# Nanobody variants against a MobB domain protein

The target is a molybdopterin-guanine dinucleotide biosynthesis protein B (MobB) domain-containing protein from the PVC group.

Target sequence: MIEQNRFIMIGATSRNVGKTEFACQLIQQVAQTQAVLGVKVTTVAERDGQCPRGGQGCGVCSSLADAYCITEETSPPPEKDTARLLQAGAESVFWLRVLKDHLAEGMEALLEQMPAHLPVVCESNSARLVLAPSVFVVVRPRQDDVVKPSCEAVMDQADVVVTYDGMGWDTQPNRCVWTENQWLFKKRSL

Starting nanobody, numbered sequentially: DVQLVESGGGLVNPGGSLRLSCAASGRTSGILLTGWFRQAPGKEREFVVAIGKYGVTYDAVSLEGRFTISRDNAKNTVYLQINSLRPEDTAVYYCASPRAYRGPGTIKPGGYDYWGQGTLVTVSS

Backbone model:
């Protein structure tokens, strides 16, 4: 288990529960006073080893020597999650694409390729299998829904569960605060 | 489109030192890794050293630490310091960068997408 106090990790039980928007608002808040990094981790199944090379991408699935690939996202297409993290004010955004069986190796390589000592907002479920952040937030919908297998594997590690109702969250991103060397979750003073 | 240009090659005596430069231009902001390769006459291109944008370095074990890599991010330039030069170090030296960092491919030419034209280093006997 890789322990990283500078990480806050945002996972989600399902699509469209505002996970990326939650990460963006957290980045906007911290970026006002502190440089902050964004990270997205994408796990690729090894049996889908063909990666379409759409002229811009790295082909993680295209060779045995490429168990993972890491890009620093400087001008991603505007609809991508990495573009949203940059527009929110992240100093830099990194995208790790990794074969499932190489997730720990990929995460270690990512840490080597990033600026040291900056706070990190990481958007992933699967990364929690190999990296212990100071705060792990899981976003879920109000209604019962099928939980993604990747989130089901790590849900019991959540420090905070946030419910999304289509308009907002029952716990606001400003409850997650960066200190000198770690993230903390502030309880309500009531 | 990234363009890489090597400079600083030349003729040196055995035991001497030389500093090579790799200047990057174009869309350089996403380049996470820059490596040096060399190709001696009649041999295949071999890995020398590489440096990440944020300071991590990778060295070929066979070169016994005689090769030191550094970078100046403000100038988009990577430097290769070669010390204790030997006649077997005679080669064309190339810098290269991949589109994406792919750890295990760092030591293989096939892991790199952008290449310079090379600079010749000759160590006299």
């Amino acid at each position: 288990m890789i322990e990283q106090n500078r990480f806050i990790m945002i996972g989600a039980t399902s699509r469209n529960v505002g996970k990326t928007e939650f990460a963006c608002q957290l980045i906007q808040q911290v970026a006002q006073t502190q440089a902050v990094l964004g990270v997205k981790v994408t796990t690729v199944a090894e049996r889908d080893g063909q990666c379409p090379r759409g002229g811009q991408g790295c082909g993680v699935c295209s060779s045995l020597a490429d168990a993972y690939c890491i890009t620093e996202e400087t001008s991603p297409p505007p609809e991508k999650d990495t573009a949203r993290l940059l527009q929110a004010g992240a100093e830099s955004v990194f995208w790790l694409r990794v074969l499932k069986d190489h997730l720990a190796e990929g995460m270690e390589a990512l840490l080597e390729q990033m600026p040291a000592h900056l706070p990190v907002v990481c958007e992933s479920n699967s990364a929690r299998l190999v990296l212990a952040p100071s705060v792990f937030v899981v976003v879920r919908p109000r209604q019962d829904d099928v939980v993604k297998p990747s989130c089901e594997a790590v849900m019991d590690q959540a420090d905070v569960v946030v419910t999304y109702d289509g308009m907002g969250w029952d716990t606001q991103p400003n409850r997650c605060v960066w200190t000198e060397n770690q993230w903390l979750f502030k309880k309500r003073s009531l | 489109d990234v363009q890489l240009v090597e400079s600083g090659g030349g003729l040196v005596n055995p035991g001497g030192s030389l500093r090579l430069s790799c200047a990057a231009s174009g869309r350089t902001s996403g380049i996470l890794l820059t490596g040096w390769f060399r190709q001696a006459p009649g041999k295949e291109r071999e890995f020398v050293v590489a440096i990440g944008k944020y300071g991590v370095t990778y060295d070929a074990v066979s070169l016994e630490g005689r090769f030191t890599i550094s970078r100046d991010n403000a100038k988009n330039t990577v430097y290769l310091q070669i010390n204790s030069l030997r006649p077997e170090d005679t080669a064309v030296y190339y810098c290269a960068s991949p589109r994406a960092y792919r750890g295990p491919g760092t030591i293989k030419p096939g892991g790199y997408d952008y290449w310079g034209q090379g600079t010749l280093v000759t160590v006299s006997s």

All structures and outcomes here are computed predictions, untested by experiment.

## Tyr54Val

Does Tyr54Val in the binder give the target a stronger partner? No, a weaker one is predicted. In CDR2, Tyr54 hydrogen-bonds to target Glu72 and rests against Phe94, Met114 and Pro115. Valine loses these contacts, probably for lack of reach and a hydroxyl.

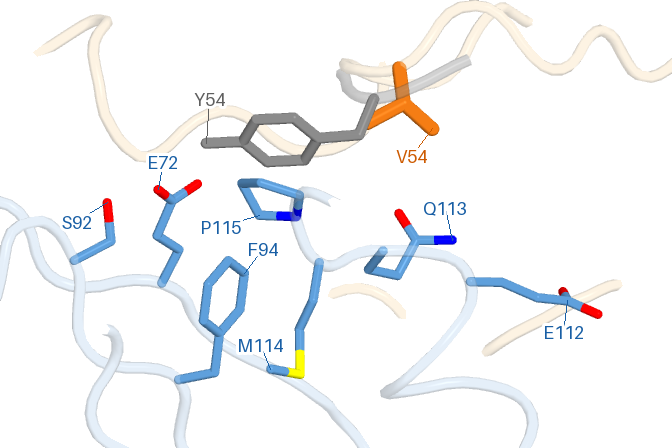
Tyr54Val, old side chain gray and new orange, with target residues including Glu72, Phe94 and Met114 in blue. In every panel, a dashed line is a polar contact in that particular model; a bond that most other predictions lack is treated as absent in the text.

## Gly30Arg

After Gly30Arg, how well is the nanobody expected to bind? Probably less well. Gly30, in CDR1, grazes target Glu72 and Thr74, while arginine only brushes target Gly57. Such faint contacts do not explain the decline.

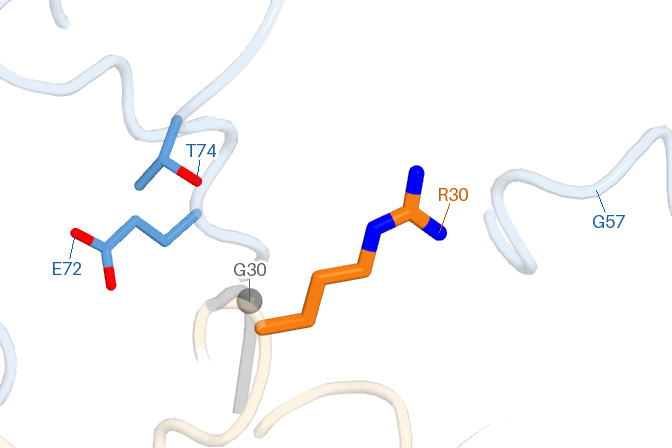
Gly30Arg with target Gly57, Glu72 and Thr74.

## Ser29Leu

In which direction does Ser29Leu push predicted binding? Sharply downward. Ser29, in CDR1, touches and hydrogen-bonds to target Thr74. A greasy side chain may suit this polar loop residue poorly, but the variant cannot be placed reliably, so the cause is uncertain.

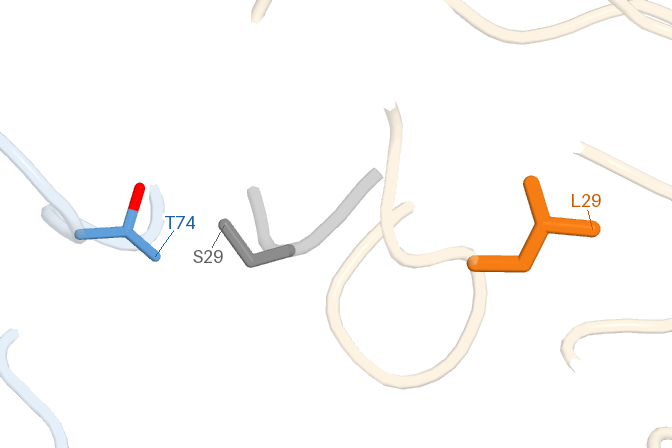
Ser29Leu laid onto the parent's pose, with target Thr74.

## Ser29Asn and Leu32Pro

Is the variant with Ser29Asn and Leu32Pro predicted to bind more strongly? No, more weakly. Asn29 still touches target Thr74, without the hydrogen bond. Leu32, in CDR1, lies along the target's Ile70, Thr71 and Glu72 strand; proline abandons it, and binder Tyr54 loses target Glu72 and Phe94. Either replacement could be responsible.

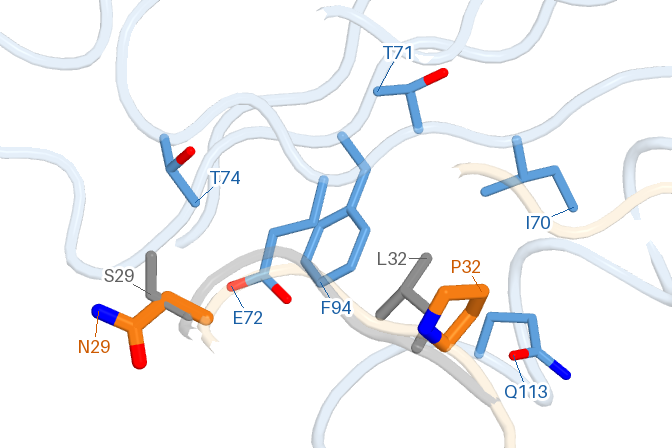
Ser29Asn and Leu32Pro with target Ile70, Thr71, Glu72 and Thr74.

## Ser29Lys and Lys53Tyr

Is modelled binding better after Ser29Lys and Lys53Tyr, or not? It is worse. Lys29 meets target Thr74 without hydrogen bonding, and Tyr53 forfeits CDR2's salt bridge to target Glu72. Binder Leu32 and Tyr54 also lose that glutamate, which new hydrogen bonds from binder Tyr58 and Gly103 apparently cannot offset.

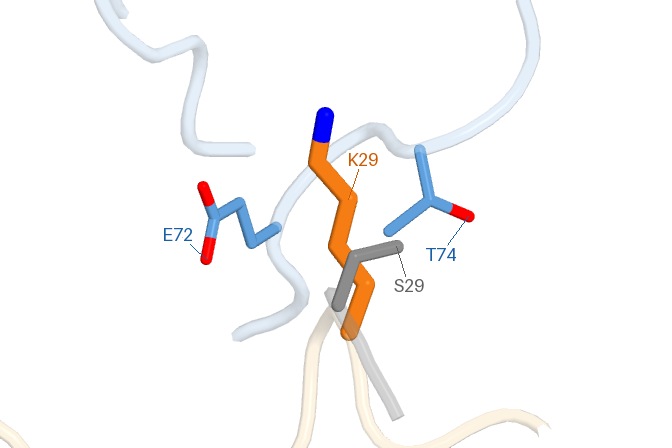
Ser29Lys with target Glu72 and Thr74.

## Arg27Leu and Tyr54Asp

Is the variant with Arg27Leu and Tyr54Asp a stronger or weaker binder than the parent sequence? Much weaker, by prediction, and its placement is uncertain. Arg27, in CDR1, only skims target Ser75. Suspicion therefore falls on Asp54, which would put a negative charge near target Glu72 and a hydrophobic patch, though its effect is not isolated.

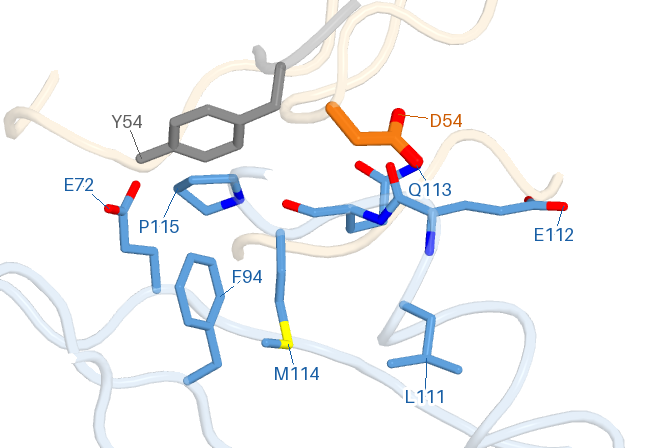
Tyr54Asp laid onto the parent's pose, with target Glu72, Phe94, Met114 and Pro115.

## Ser29Gly

Does Ser29Gly give the target a stronger partner? No, an equivalent one is predicted. Glycine only grazes target Glu72 and Thr74, suggesting that serine's hydrogen bond to Thr74 is dispensable. The starting nanobody remains the parent sequence.

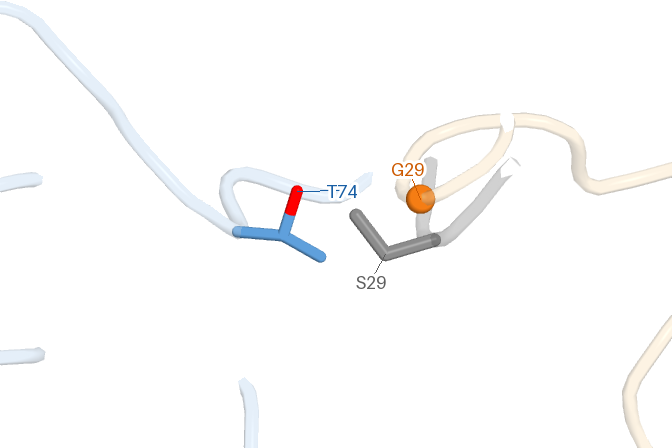
Ser29Gly with target Thr74.

## Gly105Arg

After Gly105Arg, how well is the nanobody expected to bind? Probably better than before. Gly105, in CDR3, has no lasting target contact, whereas arginine reaches Asp66 in a target loop and forms a salt bridge. That charge pairing plausibly explains the gain, and Arg105 joins the parent sequence.

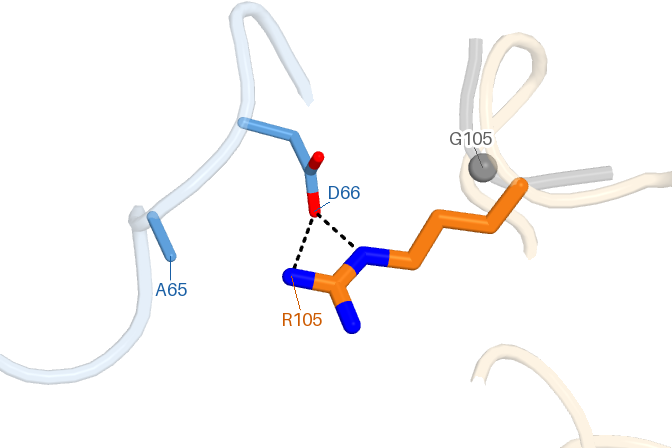
Gly105Arg with target Ala65 and Asp66.

## Leu32Asn and Arg102Val

In which direction do Leu32Asn and Arg102Val push predicted binding? Steeply downward, leaving no trustworthy model of the complex. In the parent sequence, Leu32 covers the target's Ile70 strand and CDR3's Arg102 meets target Asp66 and Cys69. Losing either the hydrophobic cover or the positive charge could matter.

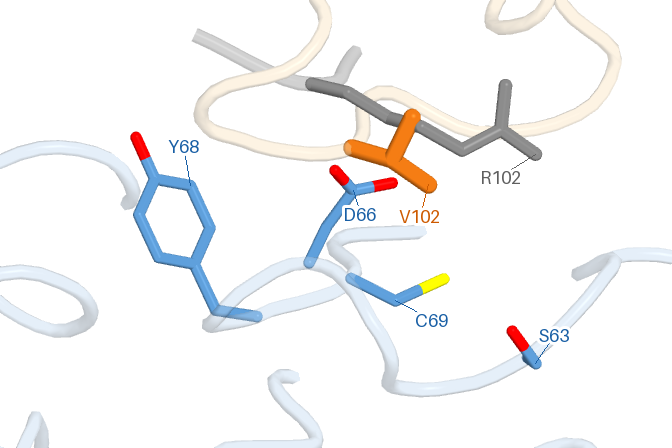
Arg102Val with target Asp66, Tyr68 and Cys69.

## Lys53Leu

Is the Lys53Leu variant predicted to bind more strongly? No, far more weakly. Lysine's salt bridge to target Glu72 gives way to a glancing contact. As the only replacement, it points to the importance of a positive charge here.

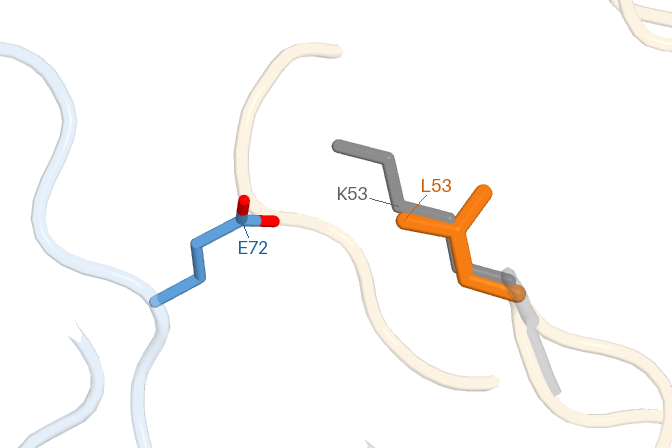
Lys53Leu with target Glu72.

## Leu32Pro and Val56Ile

Is modelled binding better after Leu32Pro and Val56Ile, or not? It is worse. Ile56, in CDR2, makes fuller contact with target Glu112, but proline again leaves the Ile70 strand, and binder Tyr54 loses its hydrogen bond to target Glu72. The repeated pattern suggests that proline disturbs neighbouring contacts.

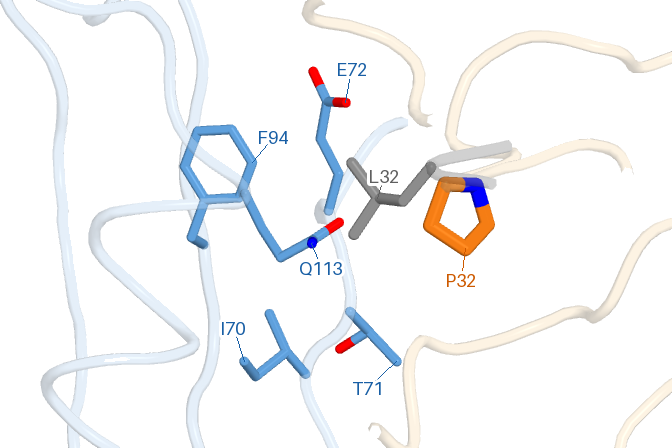
Leu32Pro with target Ile70, Glu72 and Gln113.

## Leu32Tyr

Is the Leu32Tyr variant a stronger or weaker binder than the parent sequence? Much weaker, by prediction. The ring may be too large for leucine's place against target Ile70, Thr71 and Glu72, although no dependable bound arrangement emerges to show this.

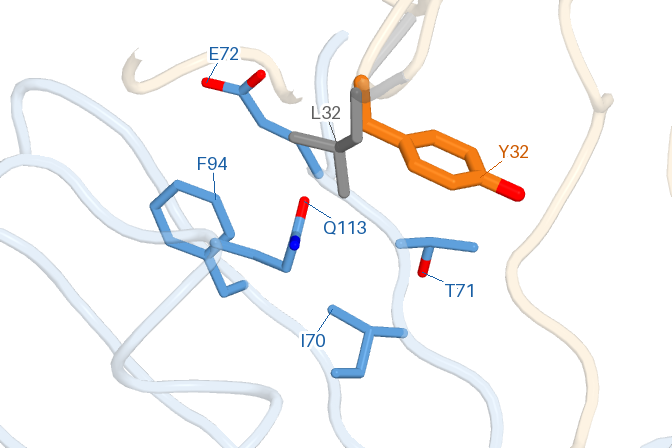
Leu32Tyr laid onto the parent's pose, with target Ile70, Thr71 and Glu72.

## Leu32Val

Does Leu32Val give the target a stronger partner? No, a far weaker one is predicted. Valine is hydrophobic but shorter, and scarcely reaches target Ile70 and Glu72. The strand seems to need leucine's length and shape as well as its greasiness.

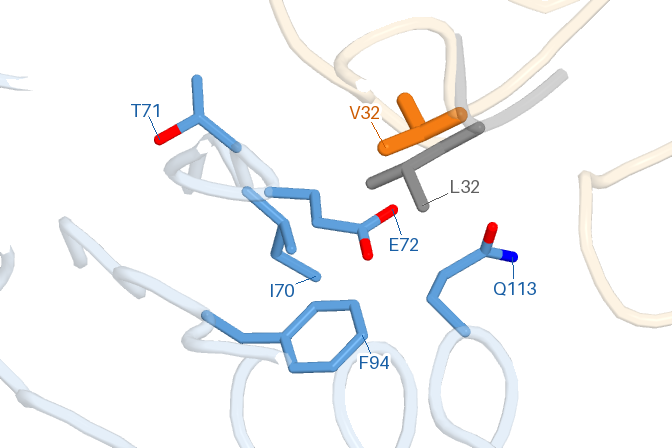
Leu32Val with target Ile70, Glu72 and Gln113.

## Tyr101Ser and Lys108Glu

After Tyr101Ser and Lys108Glu in CDR3, how well is the nanobody expected to bind? Probably better. Ser101 gives up tyrosine's packing against target Tyr68, Ile70 and Gln113, but keeps the backbone hydrogen bond to Ile70 and adds a hydrogen bond to Gln113. Binder Val56 and Tyr58 gain contacts on the target helix bearing Glu112 and Gln113, while binder Arg102 and Pro104 lose some along the strand.

Position 108 has no lasting target contact either way, yet neither replacement can be credited alone. Both enter the parent sequence.

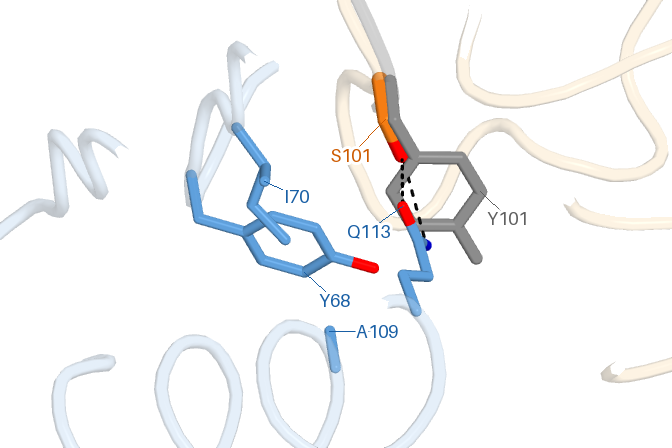
Tyr101Ser with target Tyr68, Ile70 and Gln113.

## Ala100Ser

In which direction does Ala100Ser push predicted binding? It stays about level. Either residue at this CDR3 position merely brushes target Cys69, Ile70 and Thr71, so the hydroxyl apparently finds no partner. The parent sequence keeps alanine.

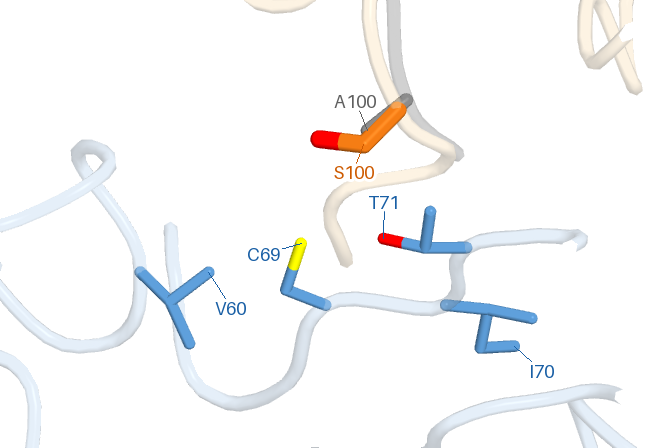
Ala100Ser with target Cys69, Ile70 and Thr71.

## Ser101Tyr and Arg105Leu

Is the variant with Ser101Tyr and Arg105Leu predicted to bind more strongly? No, more weakly. Tyr101 recovers its earlier packing, while binder Val56 and Tyr58 lose their added helix contacts. Leu105 touches target Asp66 but cannot form a salt bridge, a plausible cause that this pair does not isolate.

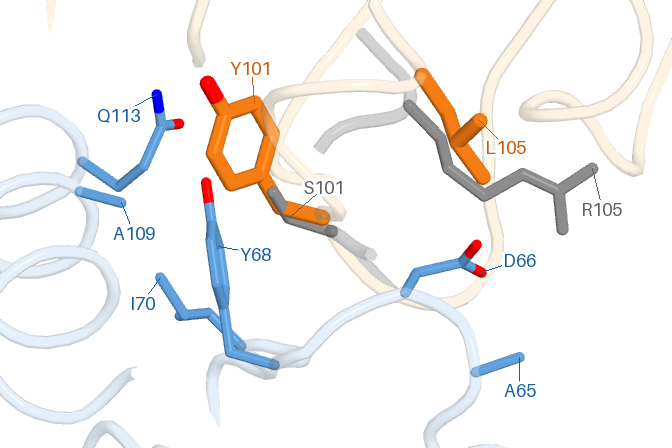
Ser101Tyr and Arg105Leu with target Asp66, Tyr68, Ile70 and Gln113.

## Leu32Lys and Gly103Leu

Is modelled binding better after Leu32Lys and Gly103Leu, or not? It is far worse, and the complex cannot be modelled reliably. Lysine would bring a charge to leucine's place beside target Ile70. Gly103, in CDR3, pairs its backbone with target Ala67 and Tyr68, a close approach that a side chain might obstruct.

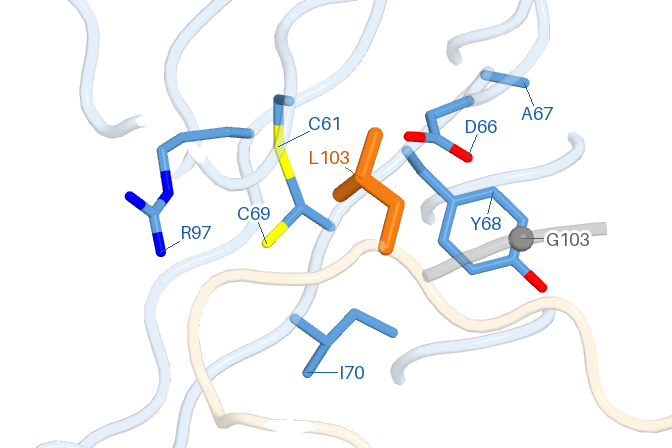
Gly103Leu laid onto the parent's pose, with target Ala67 and Tyr68.

## Tyr58Asn and Ser101Tyr

Is the variant with Tyr58Asn and Ser101Tyr a stronger or weaker binder than the parent sequence? Neither; it is predicted to be about on par. Asn58, in CDR2, loses tyrosine's hydrogen bonds to target Glu112 and Gln113, while Tyr101 again rests against target Tyr68, Ile70 and Gln113. Losses and gains may cancel, and neither replacement is kept.

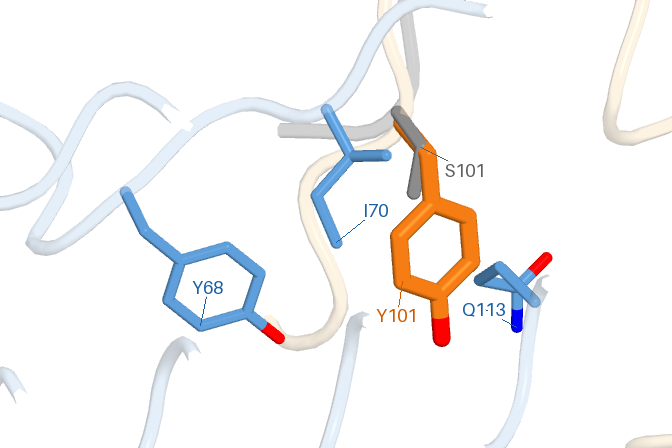
Ser101Tyr with target Tyr68, Ile70 and Gln113.

## Gly105Arg, Tyr101Ser and Lys108Glu together

The best design carries these three replacements and is predicted to bind far better than the start, with a confidently modelled interface.

Final sequence: DVQLVESGGGLVNPGGSLRLSCAASGRTSGILLTGWFRQAPGKEREFVVAIGKYGVTYDAVSLEGRFTISRDNAKNTVYLQINSLRPEDTAVYYCASPRASRGPRTIEPGGYDYWGQGTLVTVSS

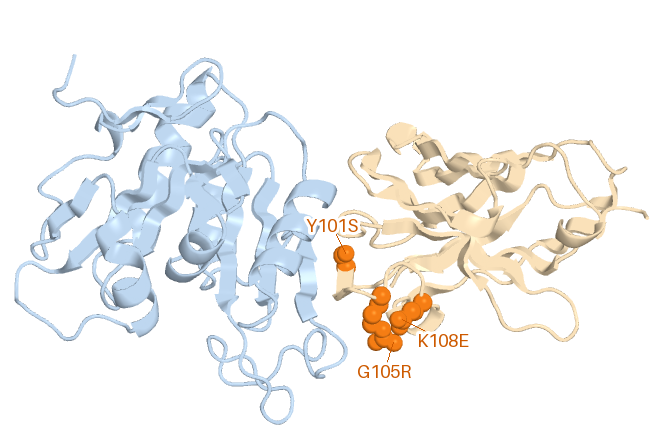
The final complex, target pale blue and binder pale orange, with side chains changed from the start as orange spheres.

The predictions favor positive side chains facing two of the target's acidic residues: binder Lys53 at Glu72, and binder Arg105, alongside Arg102, at Asp66. They also favor leucine at binder position 32, fitted to the target's Ile70 strand, and tyrosine at 54, linking target Glu72 to the hydrophobic Phe94, Met114 and Pro115.

In CDR3, the favored design pairs the backbones of Ser101 and Gly103 with the target strand, and position 101 accommodates tyrosine too. Binder Val56 and Tyr58 add helix contacts whose separate value is untested. Glycine at binder position 29 and serine at 100 are tolerated.

The predictions argue against removing the binder's charge at 53, shortening Tyr54, making position 32 smaller, bulkier or polar, and introducing leucine at 29 or arginine at 30.